A minibinder for a bacterial universal stress protein

The target was a bacterial universal stress protein: MHDVRHILVPVDLQQHTERLVEFALRIADKLGAQVTIAHVVEEVEYRSDYDSASFEEFEARIRAEAERKMAAVLKQCPRSSPQCTGTLLFGRAADCIVAFARDNAVDMIIMATHGAKGIEKILLGSVADRVLKRAHCPTLVFNPYRGEQGYQVTLNPENSR

The starting minibinder was: MIKRIEIEIEKFKDDDGRDVKKAYIYIYLDDGKDRYVASLQTYDDEFNEEYVKELVKFFIKIL

The two are predicted to dock like this:
């Protein structure tokens, strides 16, 4: 197991993102690793022949919203070390994550399964499953809803080493 | 607290045709229902008992 200096944290910018980033930052601190938080804006299937200008406006709005949400997430990052940055990727989620990790010297991926609650389905998270199977570097996946009761830890912020 | 670690090994060839092993690591916590799932891969000739021991130590350290 080589040194982990760069951790990629794929996020969906939904309500679980805060828990995932907090978890990843604790691990990064223990390892002295920098963090890249990445969000994949997924492709929109469309017939562009008739609506090119409308599609570009739609894409611009999607990107702006993702940027705004990413900026909010990055407020969790400490000002000291390790370094924590954010990026947007465009394409199919698992493909983008695996390619980014390969192309950017990522040593470890930390991501969440998604877990829709209530009347929505609970899925393993096809993105997480595909990343686990395809990534060249170590990948760690956890369920941010585990324990149902938000049993989340005793992982105290006080222990930041 | 980690109670049990299960490792499942898969062999395949990478894009360059080299033999690799991929480990799927299931890390079970005290309550028995929650787990972390991890994966990693390395070349087949590097995947031995010592490698597995270091892998387990790593996850115990960070989790």
């Amino acid at each position: 197991m080589h040194d982990v200096r760069h951790i990629l944290v794929p996020v969906d910018l939904q309500q679980h993102t805060e828990r995932l980033v907090e978890f990843a930052l604790r691990i990064a601190d223990k390892l002295g690793a920098q963090v890249t938080i990445a969000h994949v804006v997924e492709e929109v299937e469309y017939r562009s022949d008739y609506d090119s200008a409308s599609f570009e406006e739609f894409e611009a709005r999607i990107r702006a919203e993702a940027e705004r949400k990413m900026a909010a997430v990055l407020k969790q990052c400490p000002r000291s070390s390790p370094q924590c940055t954010g990026t947007l990727l465009f394409g199919r989620a698992a493909d983008c994550i695996v390619a980014f990790a390969r192309d950017n010297a990522v040593d470890m991926i930390i991501m969440a399964t998604h877990g829709a609650k209530g009347i929505e389905k609970i899925l393993l998270g096809s993105v997480a499953d595909r990343v686990l199977k395809r990534a060249h570097c170590p990948t760690l996946v956890f369920n941010p809803y585990r324990g149902e009761q938000g049993y989340q830890v005793t992982l105290n912020p006080e222990n930041s080493r | 607290m980690i109670k049990r670690i299960e490792i499942e090994i898969e062999k395949f060839k990478d894009d360059d045709g080299r033999d690799v092993k991929k480990a799927y690591i299931y890390i079970y916590l005290d309550d028995g229902k929650d787990r972390y799932v991890a994966s990693l891969q390395t070349y087949d000739d590097e995947f031995n008992e010592e490698y597995v021991k270091e892998l387990v130590k790593f996850f115990i350290k960070i989790l």

All structures and binding outcomes here were computed, with no experimental measurements behind them.

The first step was p.Val37Leu + p.Leu40Ile + p.Gln41Ser + p.Leu55Ala. On the binder's third strand, Val37 touched target Leu132 and paired backbones with Val141, while Leu40 met target Met1 and Pro138, and Gln41 target His136. Helical Leu55 touched target Met1. Estimated affinity exceeded that of the start, making this the running best. Leu37 additionally reached target Leu124, perhaps filling the hydrophobic patch better, while Ile40 and Ser41 made less contact. No mutation could be credited alone.

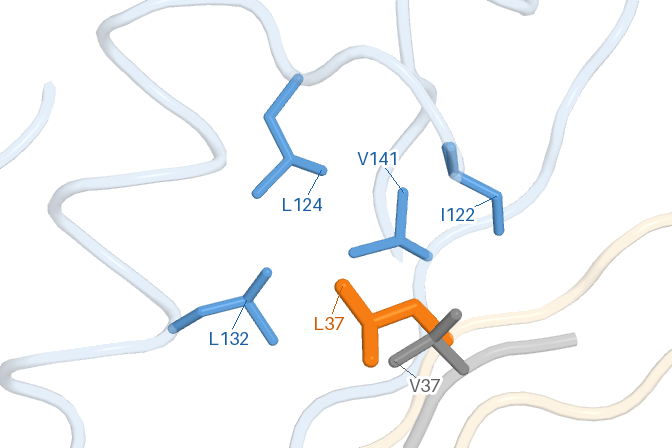
Binder p.Val37Leu, old side chain gray and new orange, with target Ile122, Leu124, Leu132 and Val141 in blue. These views use one predicted model apiece and draw its polar contacts as dashes; the discussion ignores those that don't recur across predictions.

In p.Tyr26Ile + p.Tyr36Phe + p.Glu54Phe, the replaced strand tyrosines had lain against target Lys121 and the target's Phe23, Leu140 and Phe142 patch, respectively; helical Glu54 had grazed target Met1. Modeled binding was impaired. Phe36 kept the patch, but Ile26 and Phe54 found no lasting partner, suggesting that losing Tyr26 contributed.

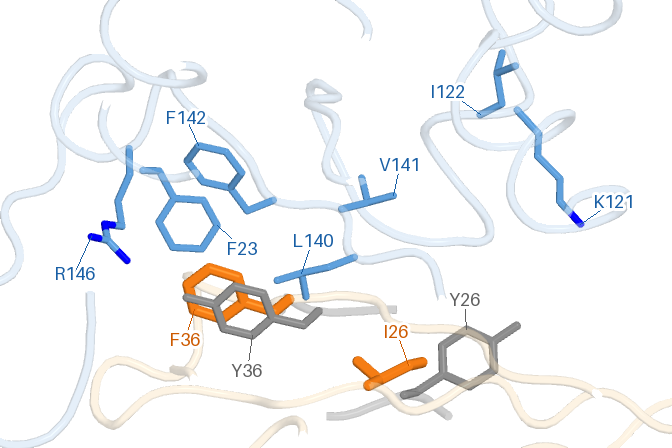
Binder p.Tyr36Phe + p.Tyr26Ile with target Phe23, Lys121, Leu140 and Phe142.

Next came p.Glu8Arg + p.Tyr26Leu + p.Ala38Arg + p.Lys61Trp. Binder Glu8 had formed a salt bridge with target Lys121, which binder Tyr26 also touched; Ala38 had skimmed target Thr139 and Leu140, and Lys61 target Lys30. The combination was predicted to disfavor binding strongly, and no reliable complex emerged. Arg8 may have repelled the lysine, and Arg38 crowded the paired strands.

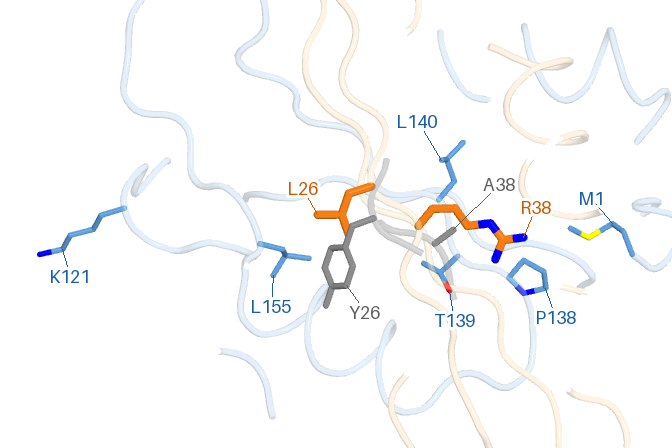
Binder p.Ala38Arg + p.Tyr26Leu with target Lys121, Thr139 and Leu140.

Before p.Glu6Asp + p.Lys22Ser + p.Tyr28Gly + p.Ile62Leu, binder Glu6 lacked a steady partner. Second-strand Lys22 hydrogen-bonded to the target backbone at Leu132 and Ala135, and Tyr28 at Glu120; helical Ile62 rested on target Ile27, Leu31 and Met108. Estimated affinity was far below that of the running best. Placement was uncertain, though lost hydrogen bonds and a strand loosened by glycine were plausible causes.

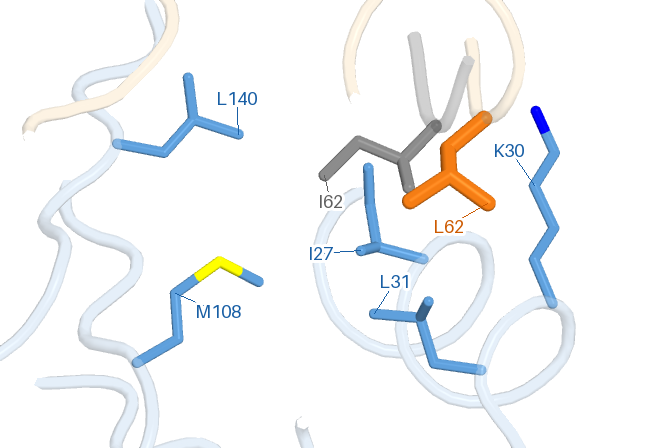
Binder p.Ile62Leu, overlaid on the earlier pose, with target Ile27, Leu31 and Met108.

The step p.Lys22Glu + p.Tyr24Arg + p.Ser39Gln changed that same lysine, a tyrosine brushing target Leu132 and Lys133, and a serine backbone-paired with target Thr139. In the model it appeared to impair binding. Arg24 gained a salt bridge to target Asp129, and Gln39 a hydrogen bond to target Leu132. These apparently did not compensate for Glu22, whose carboxylate could not donate hydrogen bonds to backbone carbonyls.

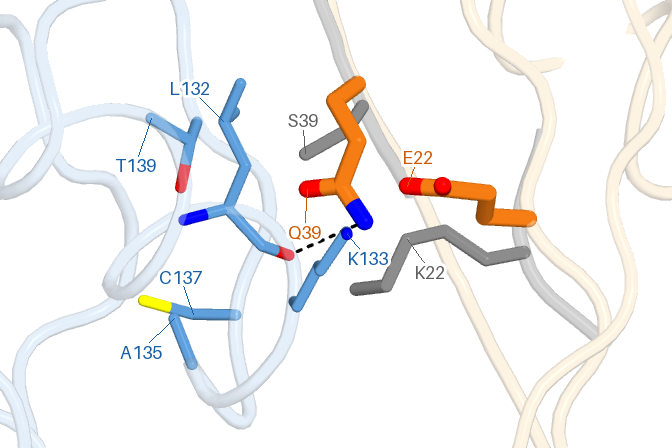
Binder p.Ser39Gln + p.Lys22Glu with target Leu132, Lys133, Ala135 and Thr139.

With p.Arg35Lys + p.Tyr36Arg + p.Ile62Met, the affected contacts were Arg35 on target Ile122, Tyr36 on the target's Phe23 patch, and Ile62 on the target helix bearing Ile27. The set was computed to disfavor binding heavily, leaving no dependable pose. Arginine's charge probably suited the nonpolar patch poorly.

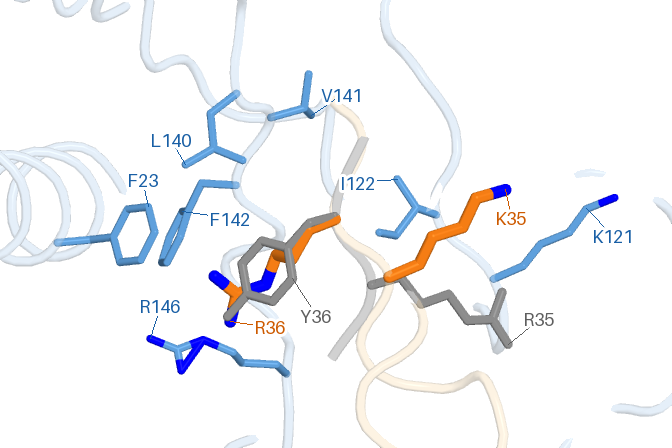
Binder p.Tyr36Arg + p.Arg35Lys with target Phe23, Ile122, Leu140 and Phe142.

In p.Lys33Tyr + p.Glu50Asp, the loop lysine had only grazed target Arg146, and the helical glutamate had no regular partner. Affinity was estimated to be higher than that of the running best, and both mutations were kept. Tyr33 lay against target Arg146, plausibly replacing charge repulsion with a favorable contact between ring and cation.

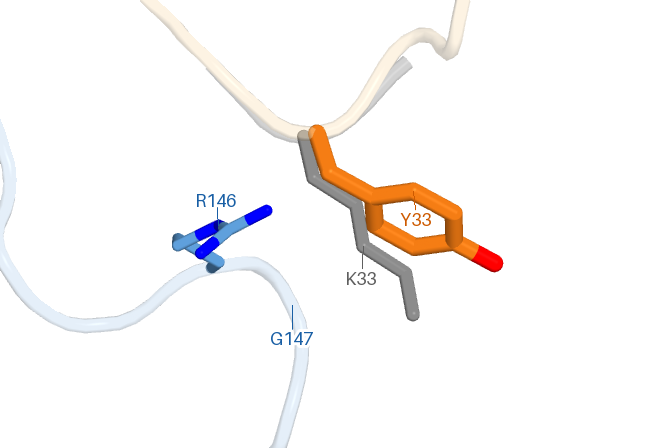
Binder p.Lys33Tyr with target Arg146 and Gly147.

Then came p.Lys22Gln + p.Tyr24Thr + p.Phe58Tyr. Binder Lys22 and Tyr24 had faced target Leu132 and Lys133, while helical Phe58 sat among target Met1, Val4, Leu31 and Met108. Modeled binding was severely impaired. Gln22 kept the backbone hydrogen bond but left target Lys133, Thr24 lost touch, and Tyr58 retained its neighbors. Burying a hydroxyl among them may have been costly.

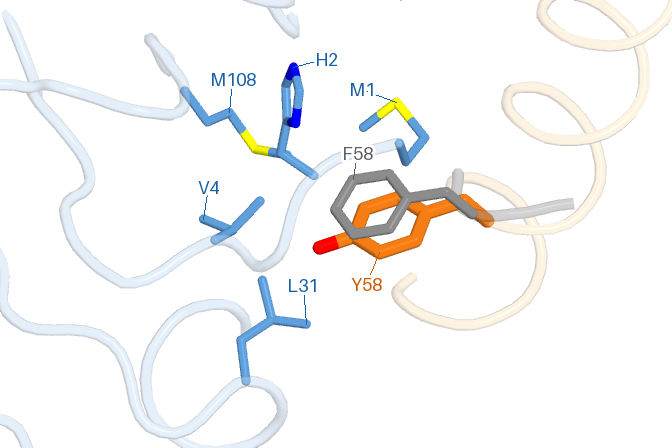
Binder p.Phe58Tyr with target Met1, Val4, Leu31 and Met108.

The step p.Lys22Phe + p.Tyr36Trp + p.Ile62Tyr altered the residues meeting target Leu132, Phe23 and Ile27, respectively. It was predicted to disfavor binding greatly. No trustworthy arrangement resulted; phenylalanine lacked lysine's hydrogen-bond donor, and the other rings may have been too bulky.

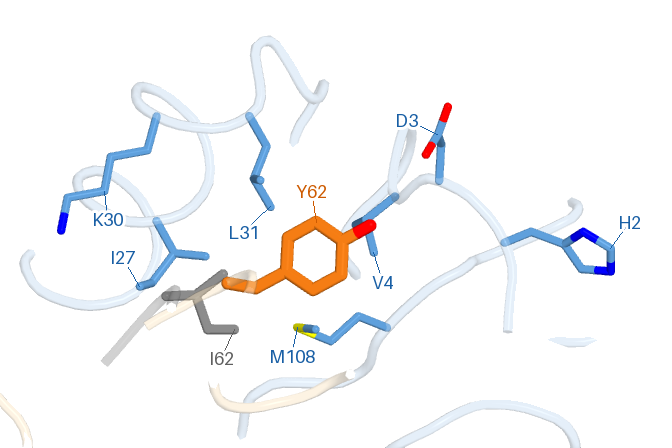
Binder p.Ile62Tyr with target Ile27, Lys30, Leu31 and Met108.

Of the residues replaced in p.Phe12Met + p.Asn48Leu + p.Tyr51Glu, only first-strand Phe12 had reached the target, lightly, at Lys133. Estimated affinity rose, and this became the running best. Met12 settled against target Lys133, perhaps helped by its flexibility. Binder Asp15 also gained a salt bridge to target Arg134, and Ser39 a hydrogen bond to target Leu132.

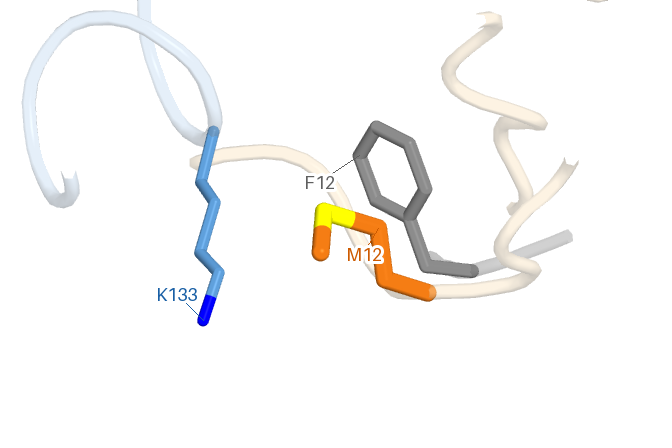
Binder p.Phe12Met with target Lys133.

Before p.Asp15Leu + p.Tyr24Lys + p.Tyr33Leu + p.Leu37Arg, binder Asp15 held that salt bridge, both tyrosines made glancing contacts, and Leu37 touched target Leu124 and Leu132. The modeled changes appeared to impair binding sharply. The pose was unresolved, but removing an ion pair and placing charge among leucines were likely penalties.

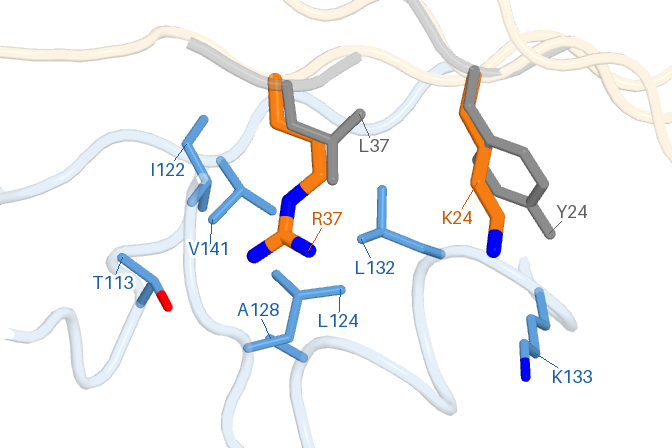
Binder p.Leu37Arg + p.Tyr24Lys, overlaid on the earlier pose, with target Leu124, Leu132 and Lys133.

In p.Asp34Glu + p.Leu37Met + p.Phe59Trp, loop Asp34 had formed a salt bridge with target Arg146, Leu37 had met the same leucines, and helical Phe59 target Leu140. The set was predicted to disfavor binding strongly. Glu34 lost the bridge, Met37 kept its contacts, and Trp59 added target Met108. Binder Phe58 parted from target Val4, suggesting that the larger ring disturbed nearby packing.

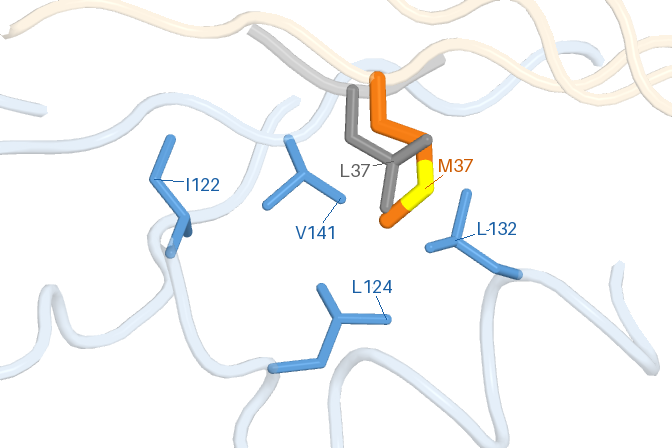
Binder p.Leu37Met with target Leu124, Leu132 and Val141.

The step p.Ile2Val + p.Asp31Asn + p.Ile60Val involved loop and helix residues without persistent target contacts. Affinity was estimated above that of the running best, and the mutations were carried forward. The new residues also stayed clear of the target. Binder Phe59 gained target Met1, but the contacts offered no clear explanation.

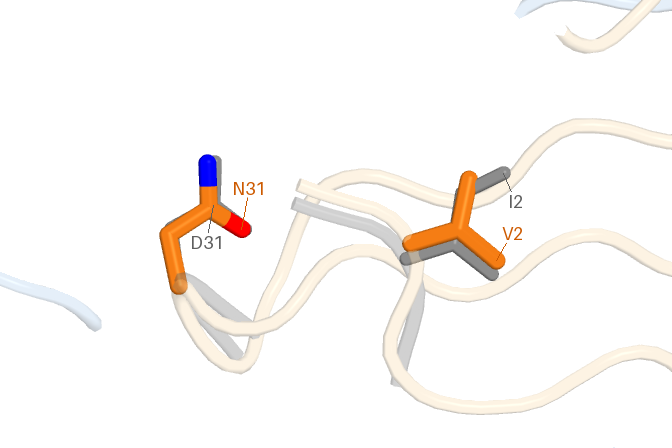
Binder p.Asp31Asn + p.Ile2Val, with no target residue near enough to draw.

Before p.Glu8Pro + p.Asp15Ala + p.Leu37Tyr, binder Glu8 had no stable partner, Asp15 paired with target Arg134, and Leu37 touched target Ile122 and Leu132. Modeled binding suffered greatly. The binder shifted, losing that salt bridge, although Tyr37 retained the backbone pairing. Proline may have distorted the first strand, and tyrosine may have overfilled its site.

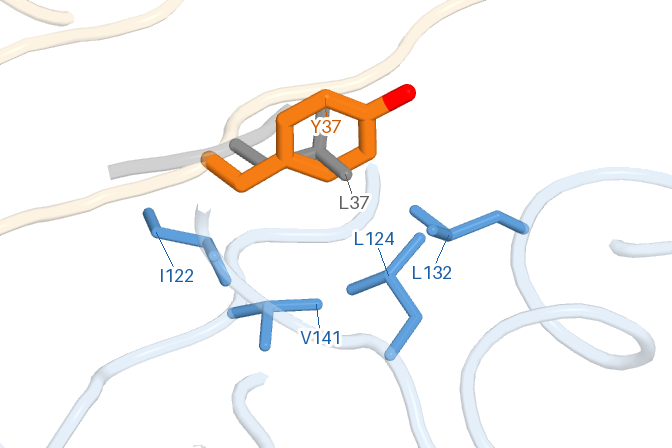
Binder p.Leu37Tyr with target Ile122, Leu124, Leu132 and Val141.

The strand and loop positions in p.Leu29Met + p.Thr42Val + p.Asp45Glu had no lasting target contacts. The combination was predicted to favor binding and was retained. None of them gained a partner, but binder Arg35 reached target Ile119, and Ser41 hydrogen-bonded to the target backbone at Ala135. Any benefit was presumably indirect.

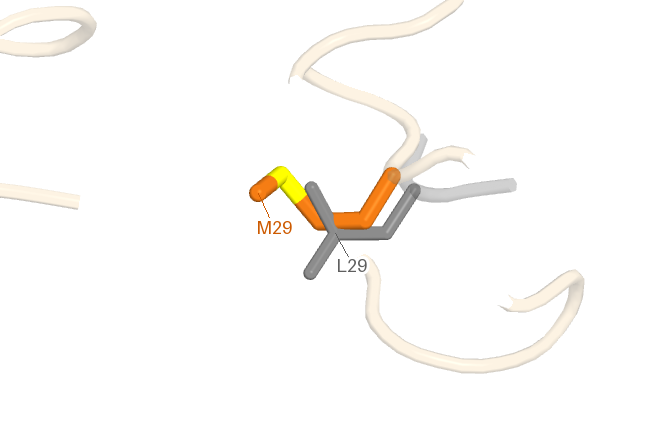
Binder p.Leu29Met, with no target residue near enough to draw.

In p.Asp15Glu + p.Tyr36Phe + p.Ile40Val + p.Ser41Gln, the old residues had engaged target Arg134, the Phe23 patch, Pro138 and Ala135, respectively. Estimated affinity was close to that of the running best, which stayed in place. Glu15, Phe36 and Val40 kept their partners, while Gln41 bonded to target His136 instead. The tyrosine hydroxyl therefore seemed dispensable.

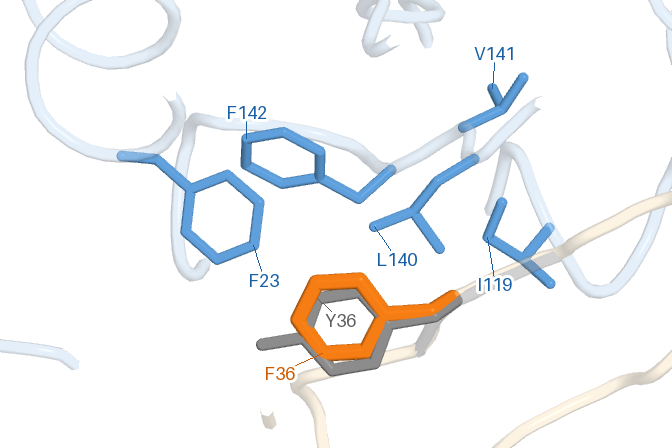
Binder p.Tyr36Phe with target Phe23, Leu140 and Phe142.

The step p.Met12Tyr + p.Ser39Ile + p.Glu51Phe + p.Phe58His replaced Met12 on target Lys133, Ser39 bonded to target Leu132, Glu51 skimming target Met1, and Phe58 in its hydrophobic pocket. It appeared to impair modeled binding severely, with no credible pose. Losing serine's hydroxyl and putting polar histidine in the pocket could both have contributed.

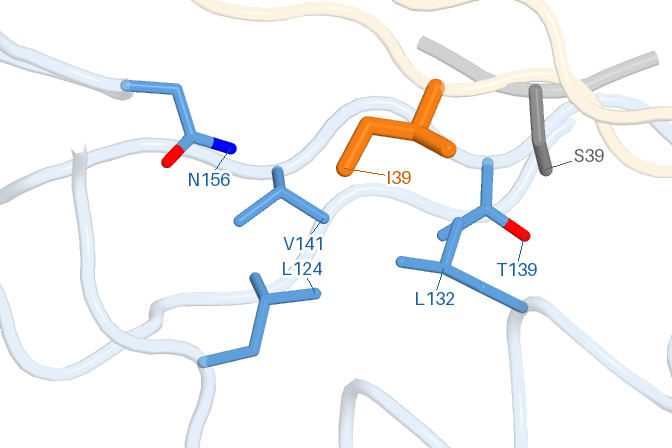
Binder p.Ser39Ile with target Leu132, Thr139 and Val141.

The overall best combined the mutations of steps 1, 7, 10, 13 and 15. It had a confidently modeled interface and was predicted to bind far better than the start: MVKRIEIEIEKMKDDDGRDVKKAYIYIYMDNGYDRYLASISVYDEEFLEDEVKEAVKFFVKIL

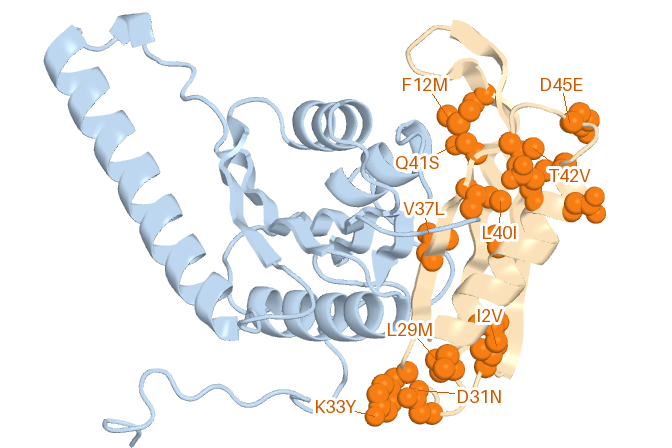
The final complex, target pale blue and binder pale orange, with side chains differing from the start as orange spheres.

The predictions favored a binder whose third strand paired with target Val141 and Thr139 through positions 37 and 39. Along it, they favored tyrosine or phenylalanine at 36 for the target's Phe23 patch, leucine at 37 against target Leu132, and a small hydrogen-bonding serine at 39. On the binder helix, nonpolar Phe58, Phe59 and Ile62 covered the target surface around Met1, Leu31 and Met108. Binder Lys22 donated hydrogen bonds to the target backbone, while an acidic residue at 15 and aspartate at 34 matched target Arg134 and Arg146.

Because mutations always came in groups, these individual preferences remained inferences. The predictions argued against charged or polar groups in the hydrophobic sites, bulkier side chains at binder positions 36 to 39, 59 and 62, replacement of binder Lys22, and glycine or proline within the binder's strands.